The target is the head-tail connector protein from Phyllobacteriaceae.

Target sequence: MAEPVTLADLKLFARIDDDAEDALITALGVSAREFIEQATGHTFDETAPERAKLAIKGLTAHWFENRTPLGTIPENGPPLPMHVRSIIHQLTDWTKLGEPEPTP

Starting minibinder: PSVELMRRILRRVARRFGVHFSPQFLAFMVAFYIKDPDLTGDELIRKMQANFYELPASDETIKRIYDEFKREVLAQ

Predicted structure:
Amino acid sequence: MAEPVTLADLKLFARIDDDAEDALITALGVSAREFIEQATGHTFDETAPERAKLAIKGLTAHWFENRTPLGTIPENGPPLPMHVRSIIHQLTDWTKLGEPEPTP
Amino acid sequence: PSVELMRRILRRVARRFGVHFSPQFLAFMVAFYIKDPDLTGDELIRKMQANFYELPASDETIKRIYDEFKREVLAQ
Repeated sequence: MAEPVTLADLKLFARIDDDAEDALITALGVSAREFIEQATGHTFDETAPERAKLAIKGLTAHWFENRTPLGTIPENGPPLPMHVRSIIHQLTDWTKLGEPEPTP
Repeated sequence: PSVELMRRILRRVARRFGVHFSPQFLAFMVAFYIKDPDLTGDELIRKMQANFYELPASDETIKRIYDEFKREVLAQ
């Protein structure tokens, strides 16, 4: 199964134009995909929704640029950017509930 | 072995030692190993300390996890 966001797209999003950090960016991209999958309850491949790809790119770039703040939280990990949190909420709500439906 | 496989191995080994590595921490450890497979445990700790204000376990525990991780990766 192919990663939903390629290394090239991760680098383009983060505005990285050399190869010095390719191993790190790749590993962060895999970590970001897994994190978003666990948070939303979905699995993602190259056909992932564009909003899922955006969350993966944003989280990868965030972790690349912002080395861990003081006190890594074991259960939560580093703080999430607001836009990434918003996307996780959007993806979780509609896929967990399917289409909007009345609560009984 | 793929990055995804190495991350799974590292997470599994860490759990055997009762340690939870955040996704960012996992990625940094795997990336440092990929970039330099001969990286020693002491060198790894220095690199992690240069990037993280706090580590999720003692230096000795992290080094034991790293050594076991390397053994399992090489066994692939």

Every structure and every effect on binding described here came from computation, not from an experiment.

## Mutant 1: F28L

Mutant F28L was predicted to be strongly affinity-lowering relative to the starting design, its parent. Phe28, on binder helix 2, had rested against target Leu24, Leu28 and Arg67. With leucine there, the binder could not be placed reliably on the target, suggesting that this patch needed the larger, flat aromatic ring.

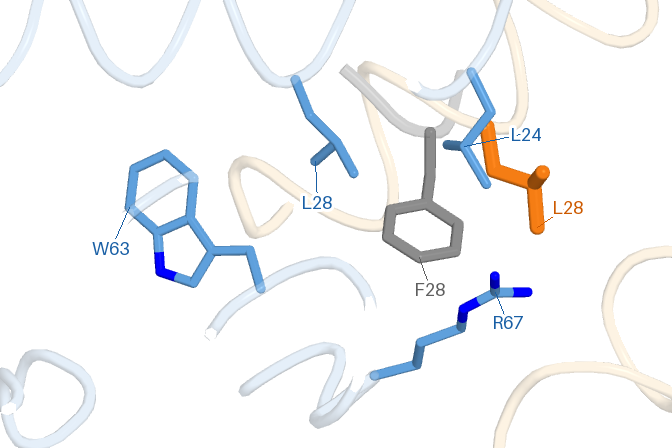
F28L with target Leu24, Leu28, Trp63 and Arg67, showing the old side chain in gray, the new one in orange and target residues in blue. Dashes in these pictures mark polar contacts in a single prediction; the text counts only contacts that most of the models share.

## Mutant 2: V3E

Following V3E, the target was expected to be bound far more weakly than by the parent. Val3, on binder helix 1, had touched target Thr26, Ala27 and Val30, and the mutant yielded no trustworthy complex. That largely nonpolar surface probably could not compensate for stripping water from a carboxylate.

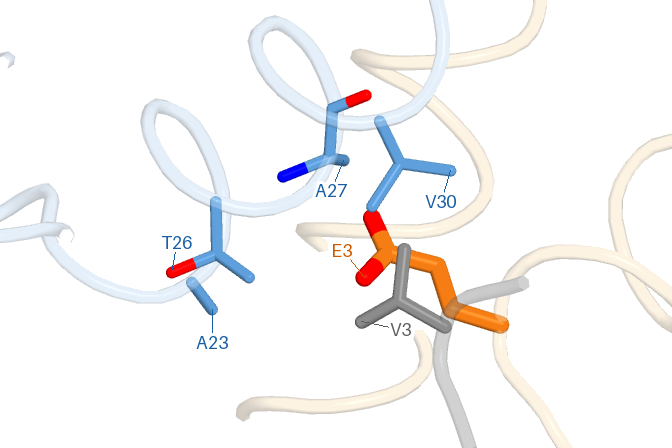
V3E beside target Ala23, Thr26, Ala27 and Val30.

## Mutant 3: E4R

In silico, E4R left affinity about the same, and the parent was kept. Glu4, on binder helix 1, had contacted target Val30 and formed a salt bridge with Arg33, while lying near the like-charged Glu3. Arginine touched target Met1 and paired with Glu3, but now lay near Arg33. Attraction and repulsion seemed simply to have traded places.

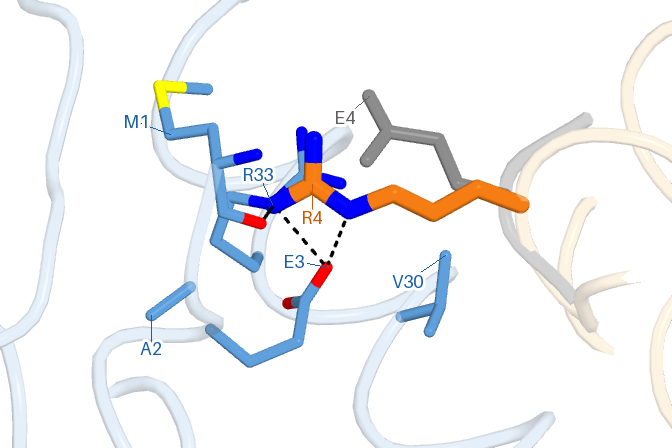
E4R among target Met1, Glu3, Val30 and Arg33.

## Mutant 4: R11H

Against the parent, R11H roughly tied on predicted binding and was not adopted. Arg11, on binder helix 1, had formed a salt bridge with target Glu34. Histidine made no lasting contact, and binder Glu4 now sat near that same acid. The bridge apparently contributed little, as is common for ion pairs exposed to water.

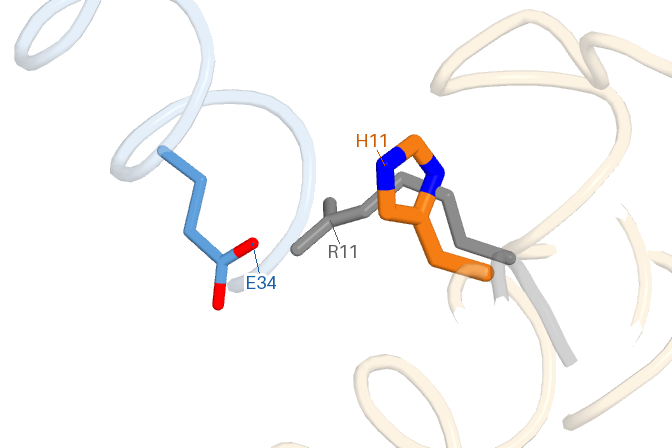
R11H with target Glu34.

## Mutant 5: R7Y+A27T

Our model estimated that R7Y+A27T greatly diminished binding. Arg7, on binder helix 1, had lain against target Val30 and Ser31, with a hydrogen bond to Ser31 and a salt bridge to Glu34. The binder's Ala27, on helix 2, had fitted against the target's Ala27 and Leu28. No dependable binding mode remained. Either the rigid ring or the branched threonine may have crowded the interface, but their effects could not be separated.

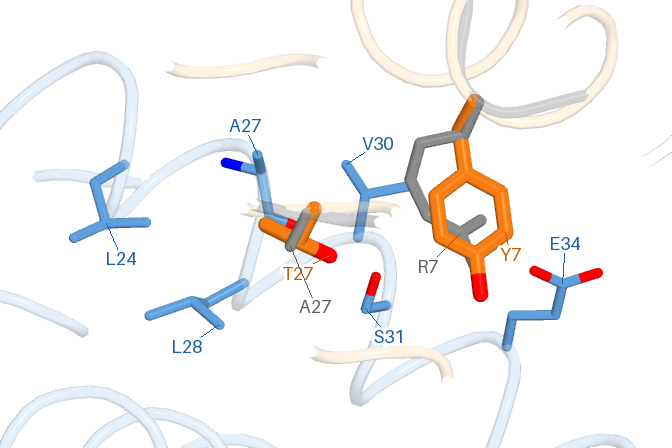
R7Y+A27T laid onto the parent's pose, with target Ala27, Leu28, Val30, Ser31 and Glu34.

## Mutant 6: A31E

Mutant A31E was classed by the prediction as severely affinity-lowering. Ala31, on binder helix 2, had nestled against target Ala23 and Leu24, and with glutamate no convincing complex emerged. A site suited to a methyl group probably tolerated the added length or charge poorly.

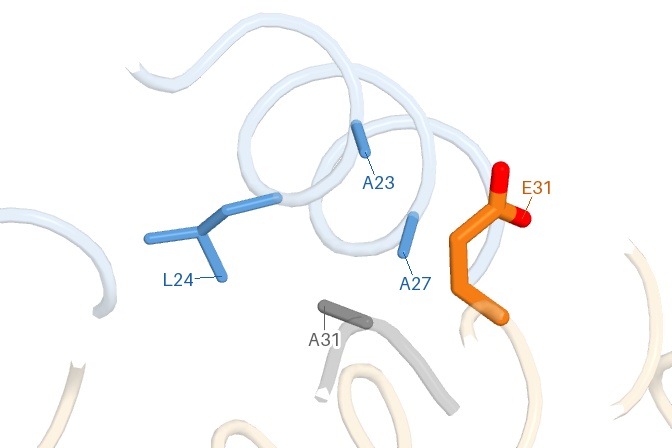
A31E facing target Ala23, Leu24 and Ala27.

## Mutant 7: T61D

With T61D, the target was predicted to be bound better than before, and this mutant became the parent. Neither threonine nor aspartate at this position on binder helix 4 made a persistent contact with the target, so the contacts did not explain the gain.

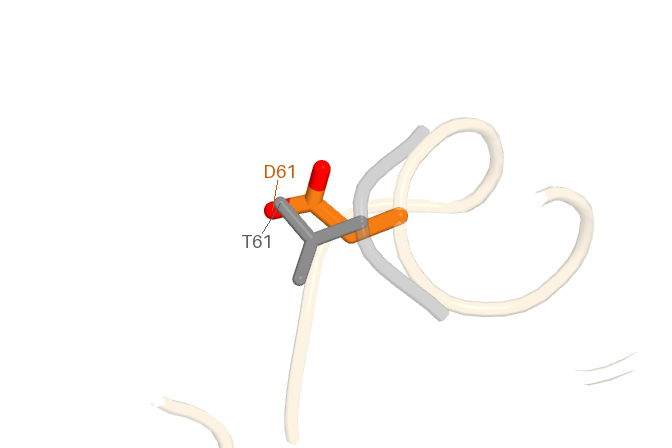
T61D, with no target residue close enough to be drawn.

## Mutant 8: R7L

In silico, R7L raised affinity by a large margin, and it was carried forward alongside T61D. Binder Leu7 kept the packing against target Val30 and Ser31 but gave up arginine's hydrogen bond to Ser31 and salt bridge to Glu34. Binder Gln24 also lost a hydrogen bond to the backbone of target Thr68.

Leucine may have covered the same patch without the cost of desolvating and immobilizing a long, charged side chain. Polar contacts do not always repay that cost.

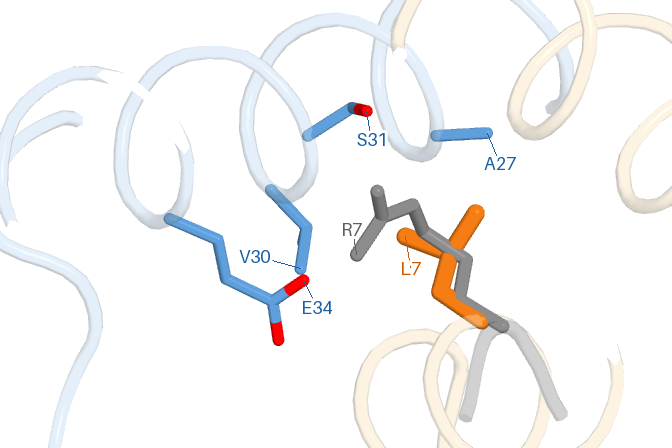
R7L against target Ala27, Val30, Ser31 and Glu34.

## Mutant 9: I34A

Against the new parent, I34A came out about level on computed binding and was not retained. Ile34, on binder helix 2, had touched target Ala23. Alanine lost that contact, while binder Phe28 regained one with target Leu28. The isoleucine's packing therefore appeared minor or easily offset.

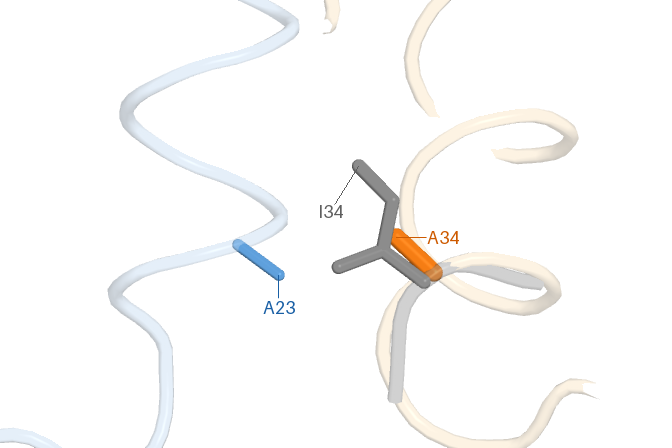
I34A near target Ala23.

## Mutant 10: V3L+N51I

Our model estimated that V3L+N51I sharply reduced binding. Binder Val3 had contacted target Ala27 and Val30 in this parent, whereas leucine met Thr26 and Ala27. Asn51, on binder helix 3, had hydrogen-bonded to target Arg67, which isoleucine could only lean on. Binder Leu7 also lost contact with target Ser31. A disturbed fit of helix 1, the missing hydrogen bond, or both could have been responsible.

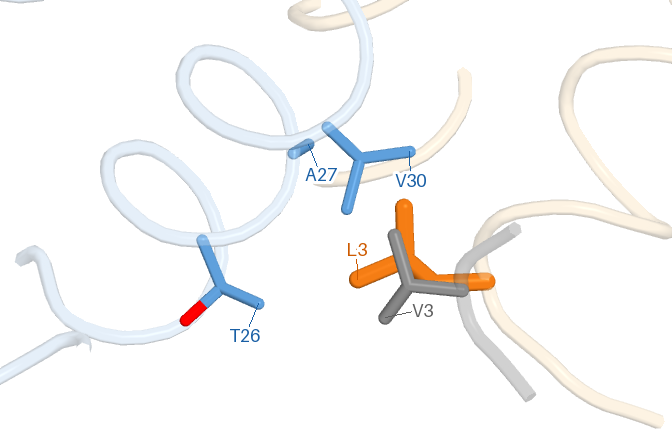
V3L with target Thr26, Ala27 and Val30.

## Mutant 11: Q24M+E54G

Mutant Q24M+E54G was modelled as strongly affinity-lowering. Gln24, on binder helix 2, had packed against target Trp63 and hydrogen-bonded to the backbone of Trp63 and Asn66. Methionine touched target Trp63, Arg67 and Pro78 without those bonds. In a binder loop, Glu54 had only grazed target Gly71 and Thr72, and glycine brushed Ile73.

The binder shifted on the target, and its Leu7 came away from target Ser31. Losing the glutamine's amide was a plausible cause, although the flexible glycine could have contributed.

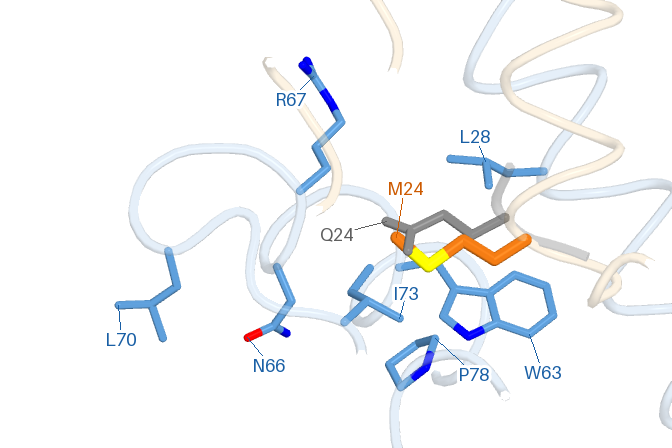
Q24M among target Trp63, Asn66, Arg67 and Pro78.

## Mutant 12: Q24N

Following Q24N, the target was expected to be bound less well than by the parent. Binder Asn24 still touched target Trp63, but the hydrogen bonds to the backbone of Trp63 and Asn66 were gone. Asparagine carries the same amide on a chain one methylene shorter, so this single replacement suggested that reach mattered as well as chemistry.

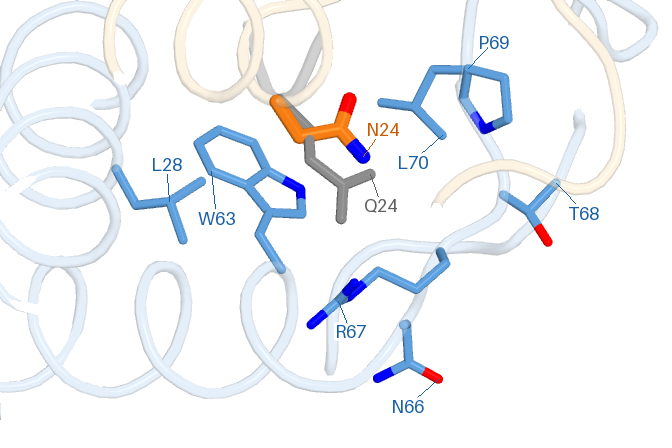
Q24N beside target Trp63, Asn66, Arg67 and Thr68.

## Mutant 13: E4H+L7M

In silico, E4H+L7M lowered affinity greatly. Binder His4 hydrogen-bonded to target Glu34, in place of glutamate's packing against Val30 and salt bridge with Arg33. Binder Met7 only skimmed target Ala27, Val30 and Ser31. The loss of leucine's firmer packing may have mattered, but neither replacement was tried alone.

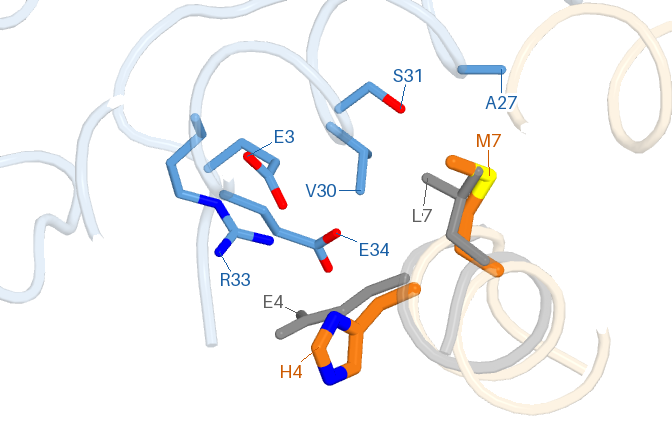
E4H+L7M with target Val30, Ser31, Arg33 and Glu34.

## Mutant 14: E4A+F25L

Against the parent, E4A+F25L won on predicted binding, and both replacements were carried forward. Binder Glu4 had paired with target Arg33 but also lain near the acidic Glu3 and Glu34. Alanine made only glancing contact with target Val30, Arg33 and Glu34. Position 25, on binder helix 2, had no stable target contact before or after, while binder Phe28 picked up packing against target Leu28.

Relief of charge repulsion could have helped, as could a subtle resettling of helix 2. The credit belonged only to the pair.

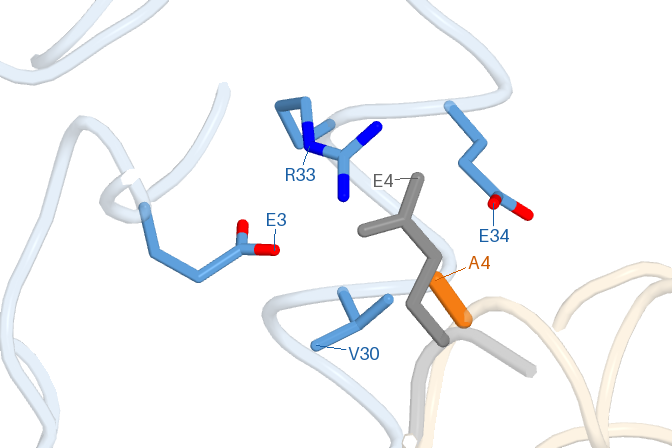
E4A with target Glu3, Val30, Arg33 and Glu34.

## Mutant 15: I34L+Y53M

Our model estimated that I34L+Y53M left binding essentially unchanged, so the parent stayed. Binder Leu34 touched target Ala23 more lightly than isoleucine had. Tyr53, in a binder loop, had no consistent contact in this parent, and methionine only just reached target Pro69. Both positions seemed peripheral.

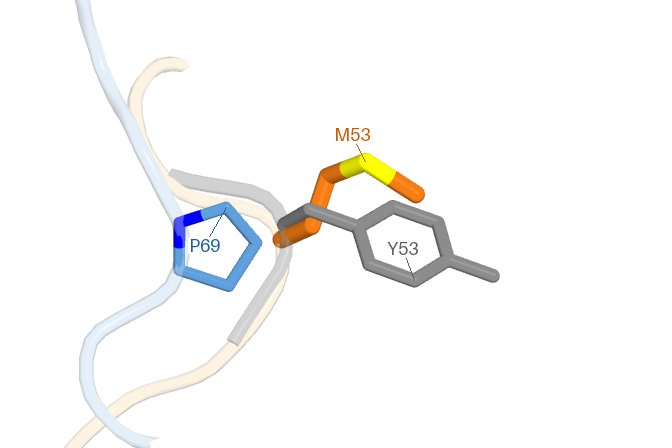
Y53M near target Pro69.

## Mutant 16: Q24F

Mutant Q24F was predicted to be severely affinity-lowering. Binder Phe24 lay against target Trp63, Arg67, Leu70 and Pro78, but its ring could not make glutamine's hydrogen bonds. Although binder Val3 gained contact with target Thr26, binder Pro23 parted from target Phe35, and binder Asn51 and Phe52 both lost their hold on target Arg67. As with methionine, added nonpolar contact apparently did not make up for the bonds to the target backbone.

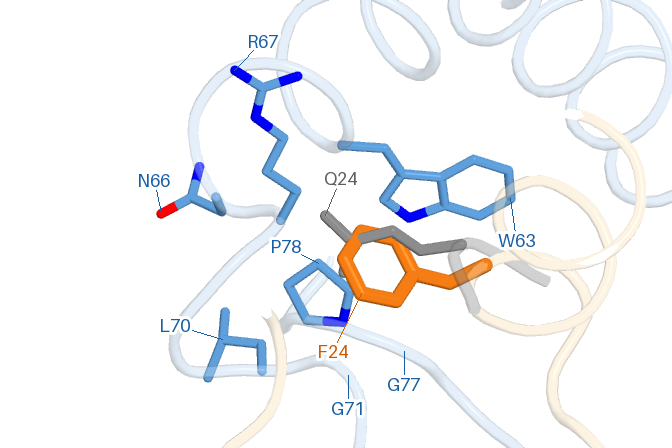
Q24F among target Trp63, Asn66, Arg67, Leu70 and Pro78.

## The final design and the target's preferences

The best design was mutant 14, which carried E4A+R7L+F25L+T61D and was predicted to bind far better than the starting design, with a confidently modelled interface.

Final sequence: PSVALMLRILRRVARRFGVHFSPQLLAFMVAFYIKDPDLTGDELIRKMQANFYELPASDEDIKRIYDEFKREVLAQ

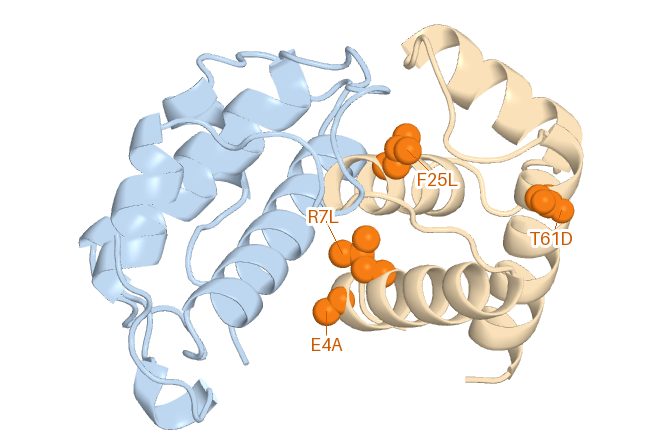
The whole final complex, with the target in pale blue, the binder in pale orange and side chains that differ from the start as orange spheres.

On binder helix 1, the predictions favored compact nonpolar side chains: Val3 against target Ala27 and Val30, and Leu7 against target Val30 and Ser31. Binder Arg8 formed a salt bridge with target Glu34 in the final model, but its value was untested, and the earlier bridges to that residue were dispensable.

On binder helix 2, they favored glutamine at position 24, long enough to hydrogen-bond to the backbone of target Trp63 and Asn66, and an aromatic Phe28 against target Leu24, Leu28 and Arg67. Small residues seemed to suit binder positions 27 and 31, though position 27 was changed only in a pair.

Around this core, binder Pro23 touched target Phe35 and Trp63 and made a backbone hydrogen bond to target Ser31. Binder Lys35 bonded to the backbone of target Ala20, and binder Asn51 and Phe52 engaged target Arg67. None of these was varied alone. Binder positions 11, 34 and 53 tolerated the replacements tried, while Asp61 and the Ala4 and Leu25 pair were favored despite little or no direct contact.

The predictions argued against glutamate at binder positions 3 and 31, against leucine in place of the ring at 28, and against shortening Gln24 or trading its amide for hydrophobic bulk.